The target is a CYTH domain-containing protein from Pentatominae.

Target sequence: MSVNKRNIEIKACIKDITELLEKVKSHSDTKEEIIRQEDHFFNAIHGRLKLRILEDDKAQLICYERDDRAGPKLSKYSIALCEDAENMKTVLSTSLGIKGSVKKTRHLFFIKNTRIHVDEVENLGDFIEFEVVLDENQTEEDGKTVAYDLMKLLGVHESDLICGAYMDMILSTKT

Starting binder: GKISKEELKIILHQAYLLLYNIAKKNGLDEEEKFKVALKLADFYYNMRIVGAGYKDISKEEFKEAFLKYAKKQDQ

Structure prediction before any mutation:
Amino acid sequence: MSVNKRNIEIKACIKDITELLEKVKSHSDTKEEIIRQEDHFFNAIHGRLKLRILEDDKAQLICYERDDRAGPKLSKYSIALCEDAENMKTVLSTSLGIKGSVKKTRHLFFIKNTRIHVDEVENLGDFIEFEVVLDENQTEEDGKTVAYDLMKLLGVHESDLICGAYMDMILSTKT
Amino acid sequence: GKISKEELKIILHQAYLLLYNIAKKNGLDEEEKFKVALKLADFYYNMRIVGAGYKDISKEEFKEAFLKYAKKQDQ
Repeated sequence: MSVNKRNIEIKACIKDITELLEKVKSHSDTKEEIIRQEDHFFNAIHGRLKLRILEDDKAQLICYERDDRAGPKLSKYSIALCEDAENMKTVLSTSLGIKGSVKKTRHLFFIKNTRIHVDEVENLGDFIEFEVVLDENQTEEDGKTVAYDLMKLLGVHESDLICGAYMDMILSTKT
Repeated sequence: GKISKEELKIILHQAYLLLYNIAKKNGLDEEEKFKVALKLADFYYNMRIVGAGYKDISKEEFKEAFLKYAKKQDQ
């Protein structure tokens, strides 16, 4: 039986991405994985519609509902795979208009049970995210302790913490 | 909900960090930076004040506090 996972998450601004990457690499249990993500968001009558660009001119056309409520959120997605990403983008842009895009280079690392993202987000800046996955024996306070210890280890200060999704940040500032 | 002075300062600082990042990344002049600041004030008010159920600060009061905070931080 699968158990519901609980995560403690933080997001912080980075002032010196080169220095931070060196520190994360020195403590990482895994080799750096670099992931380039490019999501384009289109106007839609219901919910949100985005095209996530993949390798080899492929893409995912994703429809989902926006949920701004606090607490755990149910994600409802419909995904169609697309073989002609650039033409699909053109078709959707021409018909619906583009609301905005999120383009980022994500440096992915793991330290024990924590997923670490060092993100270079086009037009927003550089960010680090921790995702501390709690097992059934850990309390939320245990996870917060892990997160704070990692912040200290990596030189991430509490005063650098922010919240909000990149997509919402970009959309709120472009129009 | 009633927001503490300390918690309000944290929210204002978070908004400022994002403003600083955007301004630096895009090389914004002061007029452009001001326009972004107004949009970020609305964004953080809705997310952190309204979204958390605080009712003792208006959008206008939050915006004024943010602009004052950001100006002080830029010194």

All structures and binding outcomes here come from computation, and none has been measured.

## Variant 1: p.Phe43Tyr

The predicted effect of p.Phe43Tyr is better target engagement than in the starting design. Phe43, on the binder's second helix, lies against target Asp168, Met169 and Ser172. Tyrosine keeps the Asp168 and Met169 contacts and adds a hydrogen bond to the backbone of target Ala165. That bond probably outweighs the packing lost here and at binder Lys39 and Leu40. This becomes the working design.

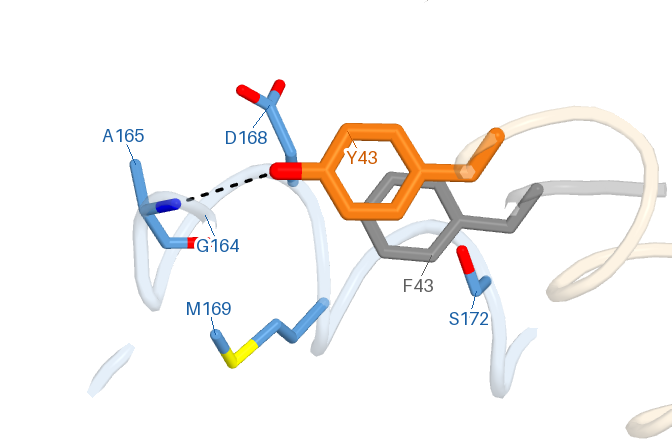
Close-up of p.Phe43Tyr with target Ala165, Asp168, Met169 and Ser172, showing the old side chain in gray, the new one in orange and target residues in blue. Only one of the repeated predictions is pictured each time, with dashes for its possible hydrogen bonds; some don't hold up in repeat predictions, and the text doesn't count them.

## Variant 2: p.Asn21Thr

If the binder takes p.Asn21Thr, the complex is expected to form about as readily as before. Asn21, on the first helix, only grazes target Cys13 and Leu124. Threonine also brushes Gly125, Asp126 and Phe127, but settles against none of them. Both side chains seem too short for a firm hold, and the working design stays.

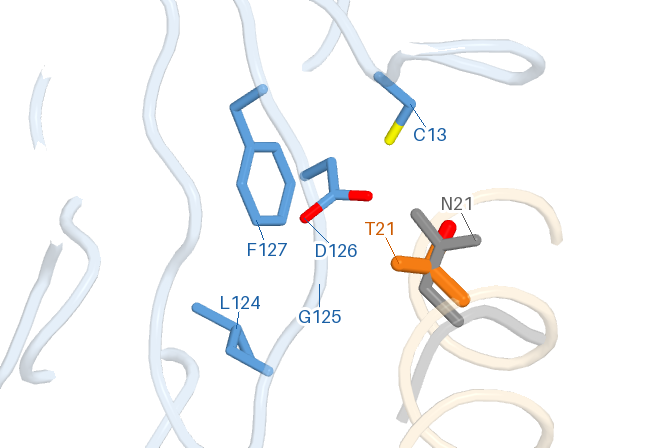
The p.Asn21Thr site with target Cys13 and Leu124 through Phe127.

## Variant 3: p.Val50Ile

All told, p.Val50Ile is predicted to bind much like the working design. Neither side chain at this second-helix position makes lasting contact with the target, so the extra carbon presumably has nothing to offer it. Val50 stays.

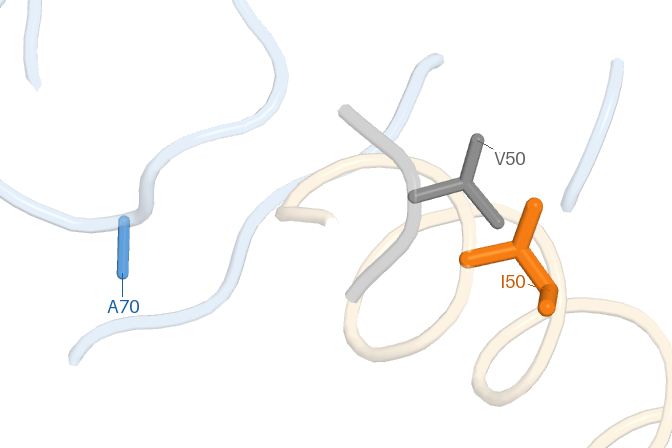
The p.Val50Ile site with target Ala70.

## Variant 4: p.Asn21Gln/p.Lys39Asn

With p.Asn21Gln/p.Lys39Asn, computed binding comes out far stronger than for the working design. Gln21, one methylene longer than asparagine, packs against target Cys13 and Gly125 and hydrogen-bonds to the Leu124 backbone, while binder Leu17 leaves Cys13. On the second helix, Lys39 merely rests against target Ser172 and Lys174, whereas Asn39 hydrogen-bonds to the backbone of both.

Amides suit exposed backbone because they can both donate and accept hydrogen bonds. This variant cannot apportion the gain between the mutations, and both enter the working design.

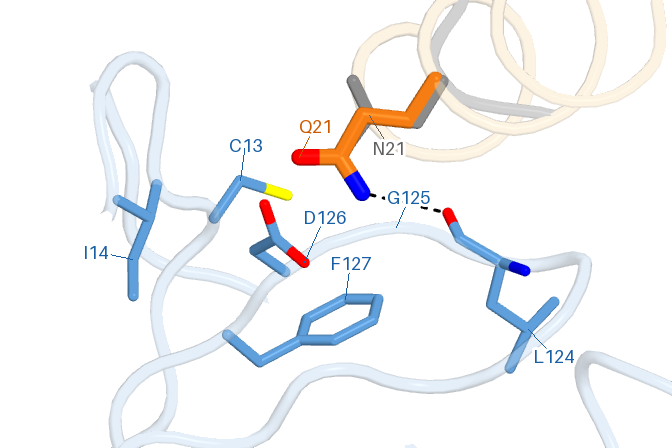
The p.Asn21Gln site with target Cys13 and Leu124 through Phe127.

## Variant 5: p.Gln21Gly

The modelled effect of p.Gln21Gly is sharply reduced engagement relative to the working design. Glycine loses the bond to target Leu124 and the Cys13 packing, leaving only faint contact with Leu124 and Gly125. Binder Leu17 returns to Cys13 and binder Lys25 forms a salt bridge with target Asp126, apparently without compensating. Glycine may also loosen the helix. Gln21 is kept.

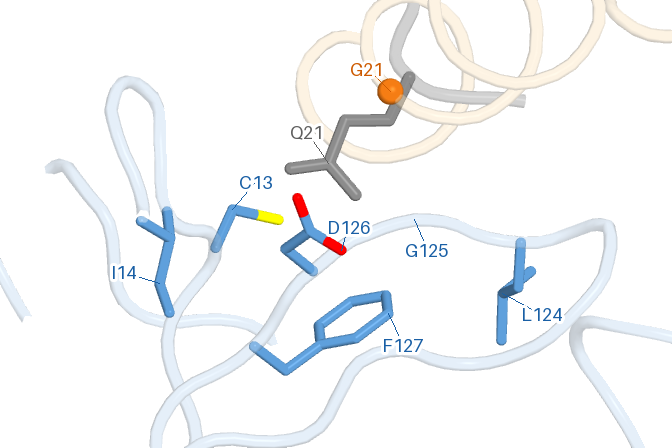
The p.Gln21Gly site with target Cys13, Leu124 and Gly125.

## Variant 6: p.Leu18Met/p.Met47Phe

If the binder takes p.Leu18Met/p.Met47Phe, the complex is predicted to form far less readily. The immediate partners are unchanged: position 18 on the first helix meets target Phe127, Ile162 and Met169, and position 47 on the second meets Cys163 and Gly164.

Elsewhere, binder Gln21 and Tyr43 lose their hydrogen bonds to the target backbone, and binder Gln14 leaves target Leu161. The new shapes may shift how the helices sit, though neither mutation can be singled out. Both are dropped.

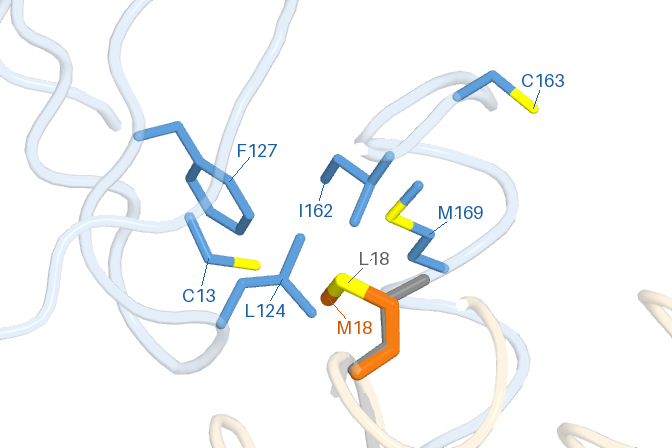
The p.Leu18Met site with target Phe127, Ile162 and Met169.

## Variant 7: p.Tyr54Lys

Overall, p.Tyr54Lys is expected to bind more weakly than the working design. This binder loop position has no persistent target contact as either residue, so the contacts do not explain the loss. Tyr54 stays.

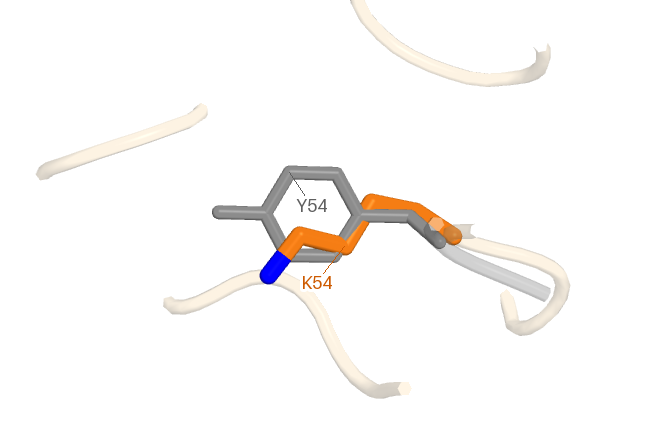
The p.Tyr54Lys site, with no target residue near enough to be drawn.

## Variant 8: p.Asn39Ser

With p.Asn39Ser, predicted binding is far weaker than for the working design. Serine preserves the packing and backbone hydrogen bond at target Ser172 but loses the bond to Lys174. A short hydroxyl side chain probably cannot span both sites as the amide does. Asn39 is retained.

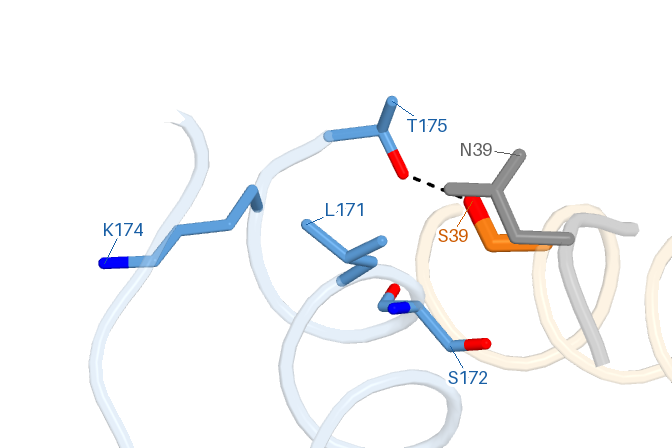
The p.Asn39Ser site with target Ser172 and Lys174.

## Variant 9: p.Lys25Val

The computed effect of p.Lys25Val is improved engagement over the working design. Lys25, late in the first helix, lies against target Asn123 and Gly125, while valine touches only Asn123. Losing a contact does not explain a gain, but a compact, uncharged side chain may fit more easily beside this turn in the target. Val25 joins the working design.

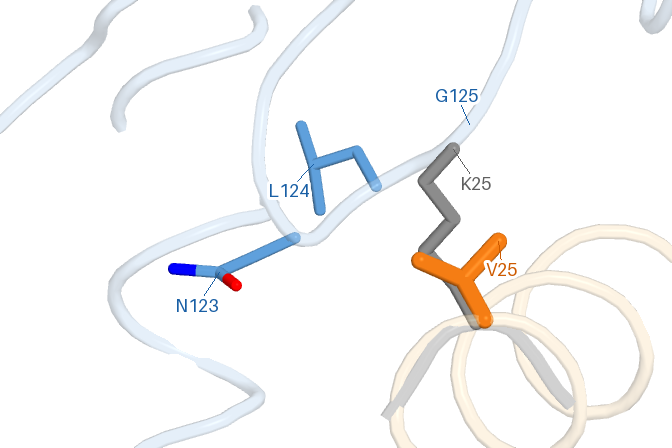
The p.Lys25Val site with target Asn123, Leu124 and Gly125.

## Variant 10: p.Leu18Ser

If the binder takes p.Leu18Ser, the complex is expected to form much less readily. Leucine covers the hydrophobic patch of target Phe127, Ile162 and Met169, whereas small, polar serine only skims the last two. Binder Gln14 and Asn26 also lose packing, against target Leu161 and Asn123 respectively. A new hydrogen bond from binder Tyr43 to target Asp168 seems a poor trade for the underfilled patch. Leu18 stays.

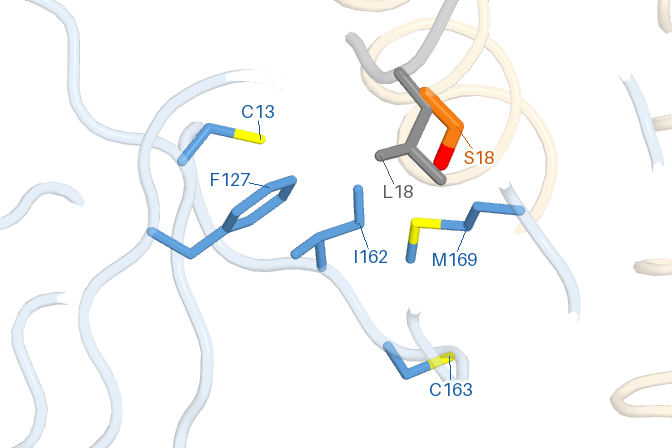
The p.Leu18Ser site with target Phe127, Ile162 and Met169.

## Variant 11: p.Gln21Asn/p.Tyr43Ala

Taken together, p.Gln21Asn/p.Tyr43Ala is predicted to bind far more weakly than the working design. There, Gln21 now bonds to the backbone of target Asp126 as well as Leu124, and the shorter asparagine makes neither bond. Ala43 gives up the tyrosine's bond to target Ala165 and its packing against Gly164 and Asp168, hardly reaching even Ser172.

Binder Leu18 also leaves target Ile162, while Leu17 regains Cys13. Both helices lose anchoring at once, so the cost cannot be divided, and neither mutation is kept.

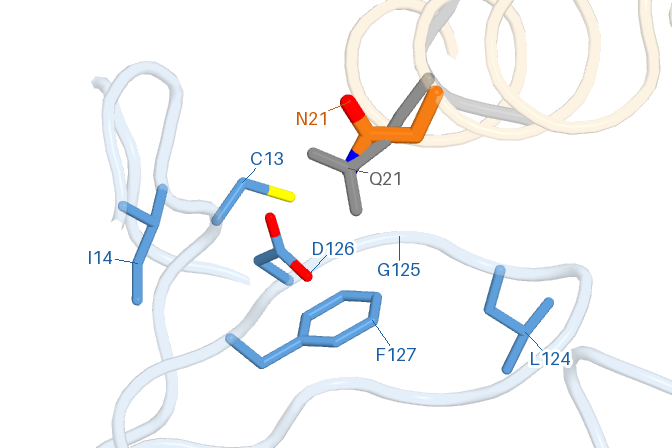
The p.Gln21Asn site with target Cys13, Leu124, Asp126 and Phe127.

## Variant 12: p.Gln21Ile

With p.Gln21Ile, modelled binding comes out far weaker than for the working design. Isoleucine still packs against target Cys13, but leaves Gly125 and has no polar group to bond with the Leu124 and Asp126 backbone. Bulk alone appears insufficient: this position seems to need both reach and a polar tip. Gln21 remains.

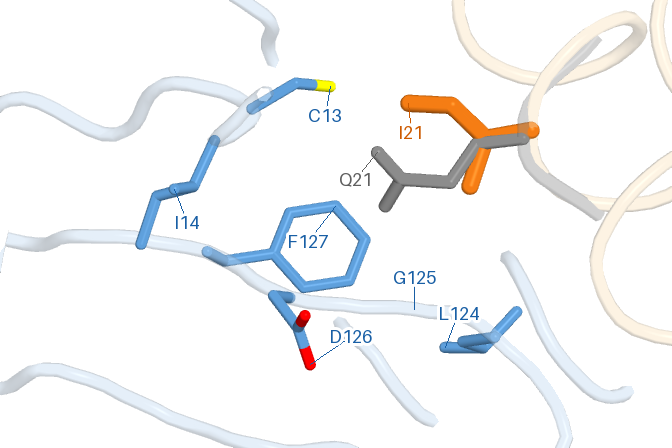
The p.Gln21Ile site with target Cys13, Leu124, Gly125 and Asp126.

## Variant 13: p.Ile22Val

The predicted effect of p.Ile22Val is engagement comparable to the working design. Both residues pack from the first helix against target Leu124 and Thr173, suggesting that either branched hydrophobe serves. Binder Leu17, Leu18 and Asn26 each lose some packing, without a clear cost. Ile22 stays.

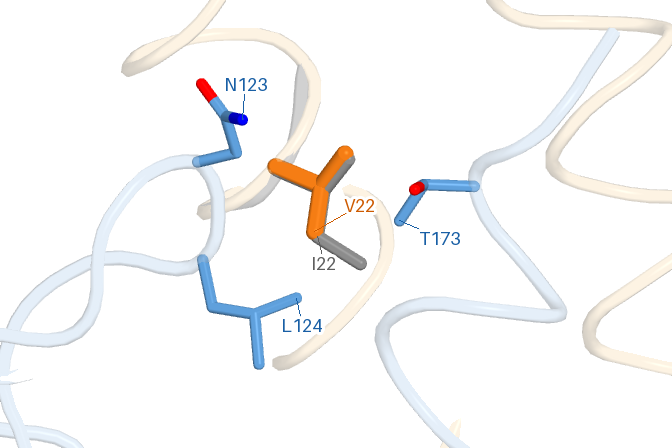
The p.Ile22Val site with target Leu124 and Thr173.

## Variant 14: p.Val25Arg

If the binder takes p.Val25Arg, the complex is predicted to form less readily. Arginine trades valine's contact with target Asn123 for Gly125 packing and a salt bridge to Asp126. Meanwhile, binder Gln21 loses its bond to the Asp126 backbone and binder Asn26 stops packing against Asn123.

Surface salt bridges often yield little because water competes for both charges. Since lysine also trails valine here, a long cation may disturb its neighbours more than it helps. Val25 is kept.

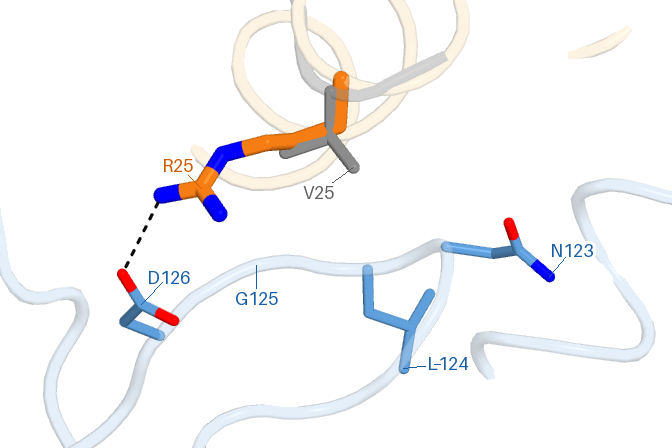
The p.Val25Arg site with target Asn123, Gly125 and Asp126.

## Variant 15: p.Tyr44Ser

All told, p.Tyr44Ser is expected to bind far more weakly than the working design. Tyr44 reaches from the second helix to hydrogen-bond with the backbone of target Cys163. Serine also has a hydroxyl, but seemingly holds it too far away and makes no stable contact. Binder Tyr43 loses its packing against target Gly164, and a new bond from binder Gln14 to the target's Leu161 backbone does not appear to compensate. Tyr44 stays.

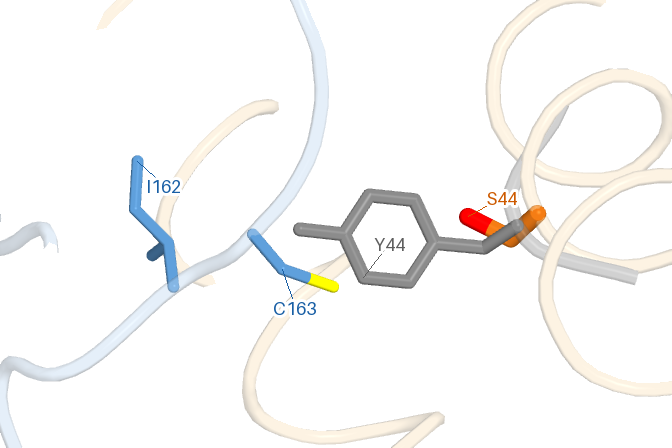
The p.Tyr44Ser site with target Ile162 and Cys163.

## The resulting design

The best design is variant 9, which carries p.Asn21Gln/p.Lys25Val/p.Lys39Asn/p.Phe43Tyr. It is predicted to bind far better than the starting design, with a confidently modelled interface.

Final binder: GKISKEELKIILHQAYLLLYQIAKVNGLDEEEKFKVALNLADYYYNMRIVGAGYKDISKEEFKEAFLKYAKKQDQ

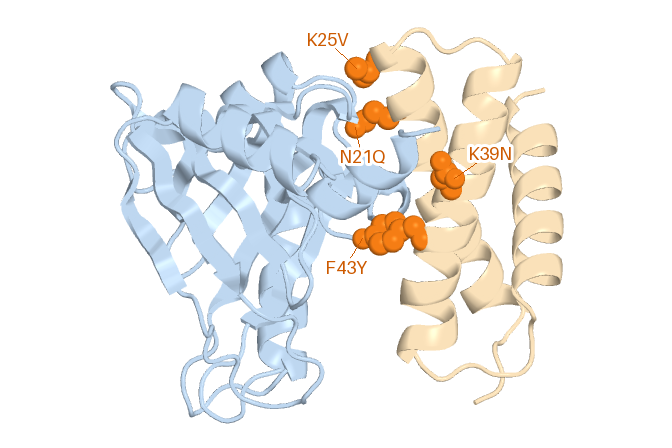
The whole final complex, with the target in pale blue, the binder in pale orange and side chains that differ from the start as orange spheres.

## What this target wants

The predictions favor two helices that combine hydrophobic packing with hydrogen bonds to the target's backbone. On the first, binder position 18 favors leucine against target Phe127, Ile162 and Met169, and position 22 accepts isoleucine or valine. Position 21 favors glutamine, whose amide reaches target Leu124 and Asp126, and position 25 favors compact valine.

On the second helix, the predictions favor Asn39 bridging target Ser172 and Lys174, Tyr43 bonding to Ala165, and Tyr44 bonding to Cys163. Binder His13, Gln14, Leu17, Asn26 and Arg48 also line the interface, but their preferences are untested.

The predictions argue against shortening the hydrogen-bonding side chains or removing their polar tips, putting a small polar residue at binder position 18, combining Met18 with Phe47, or placing lysine at 54. They also disfavor a long cation at binder position 25, even when it forms a salt bridge with target Asp126.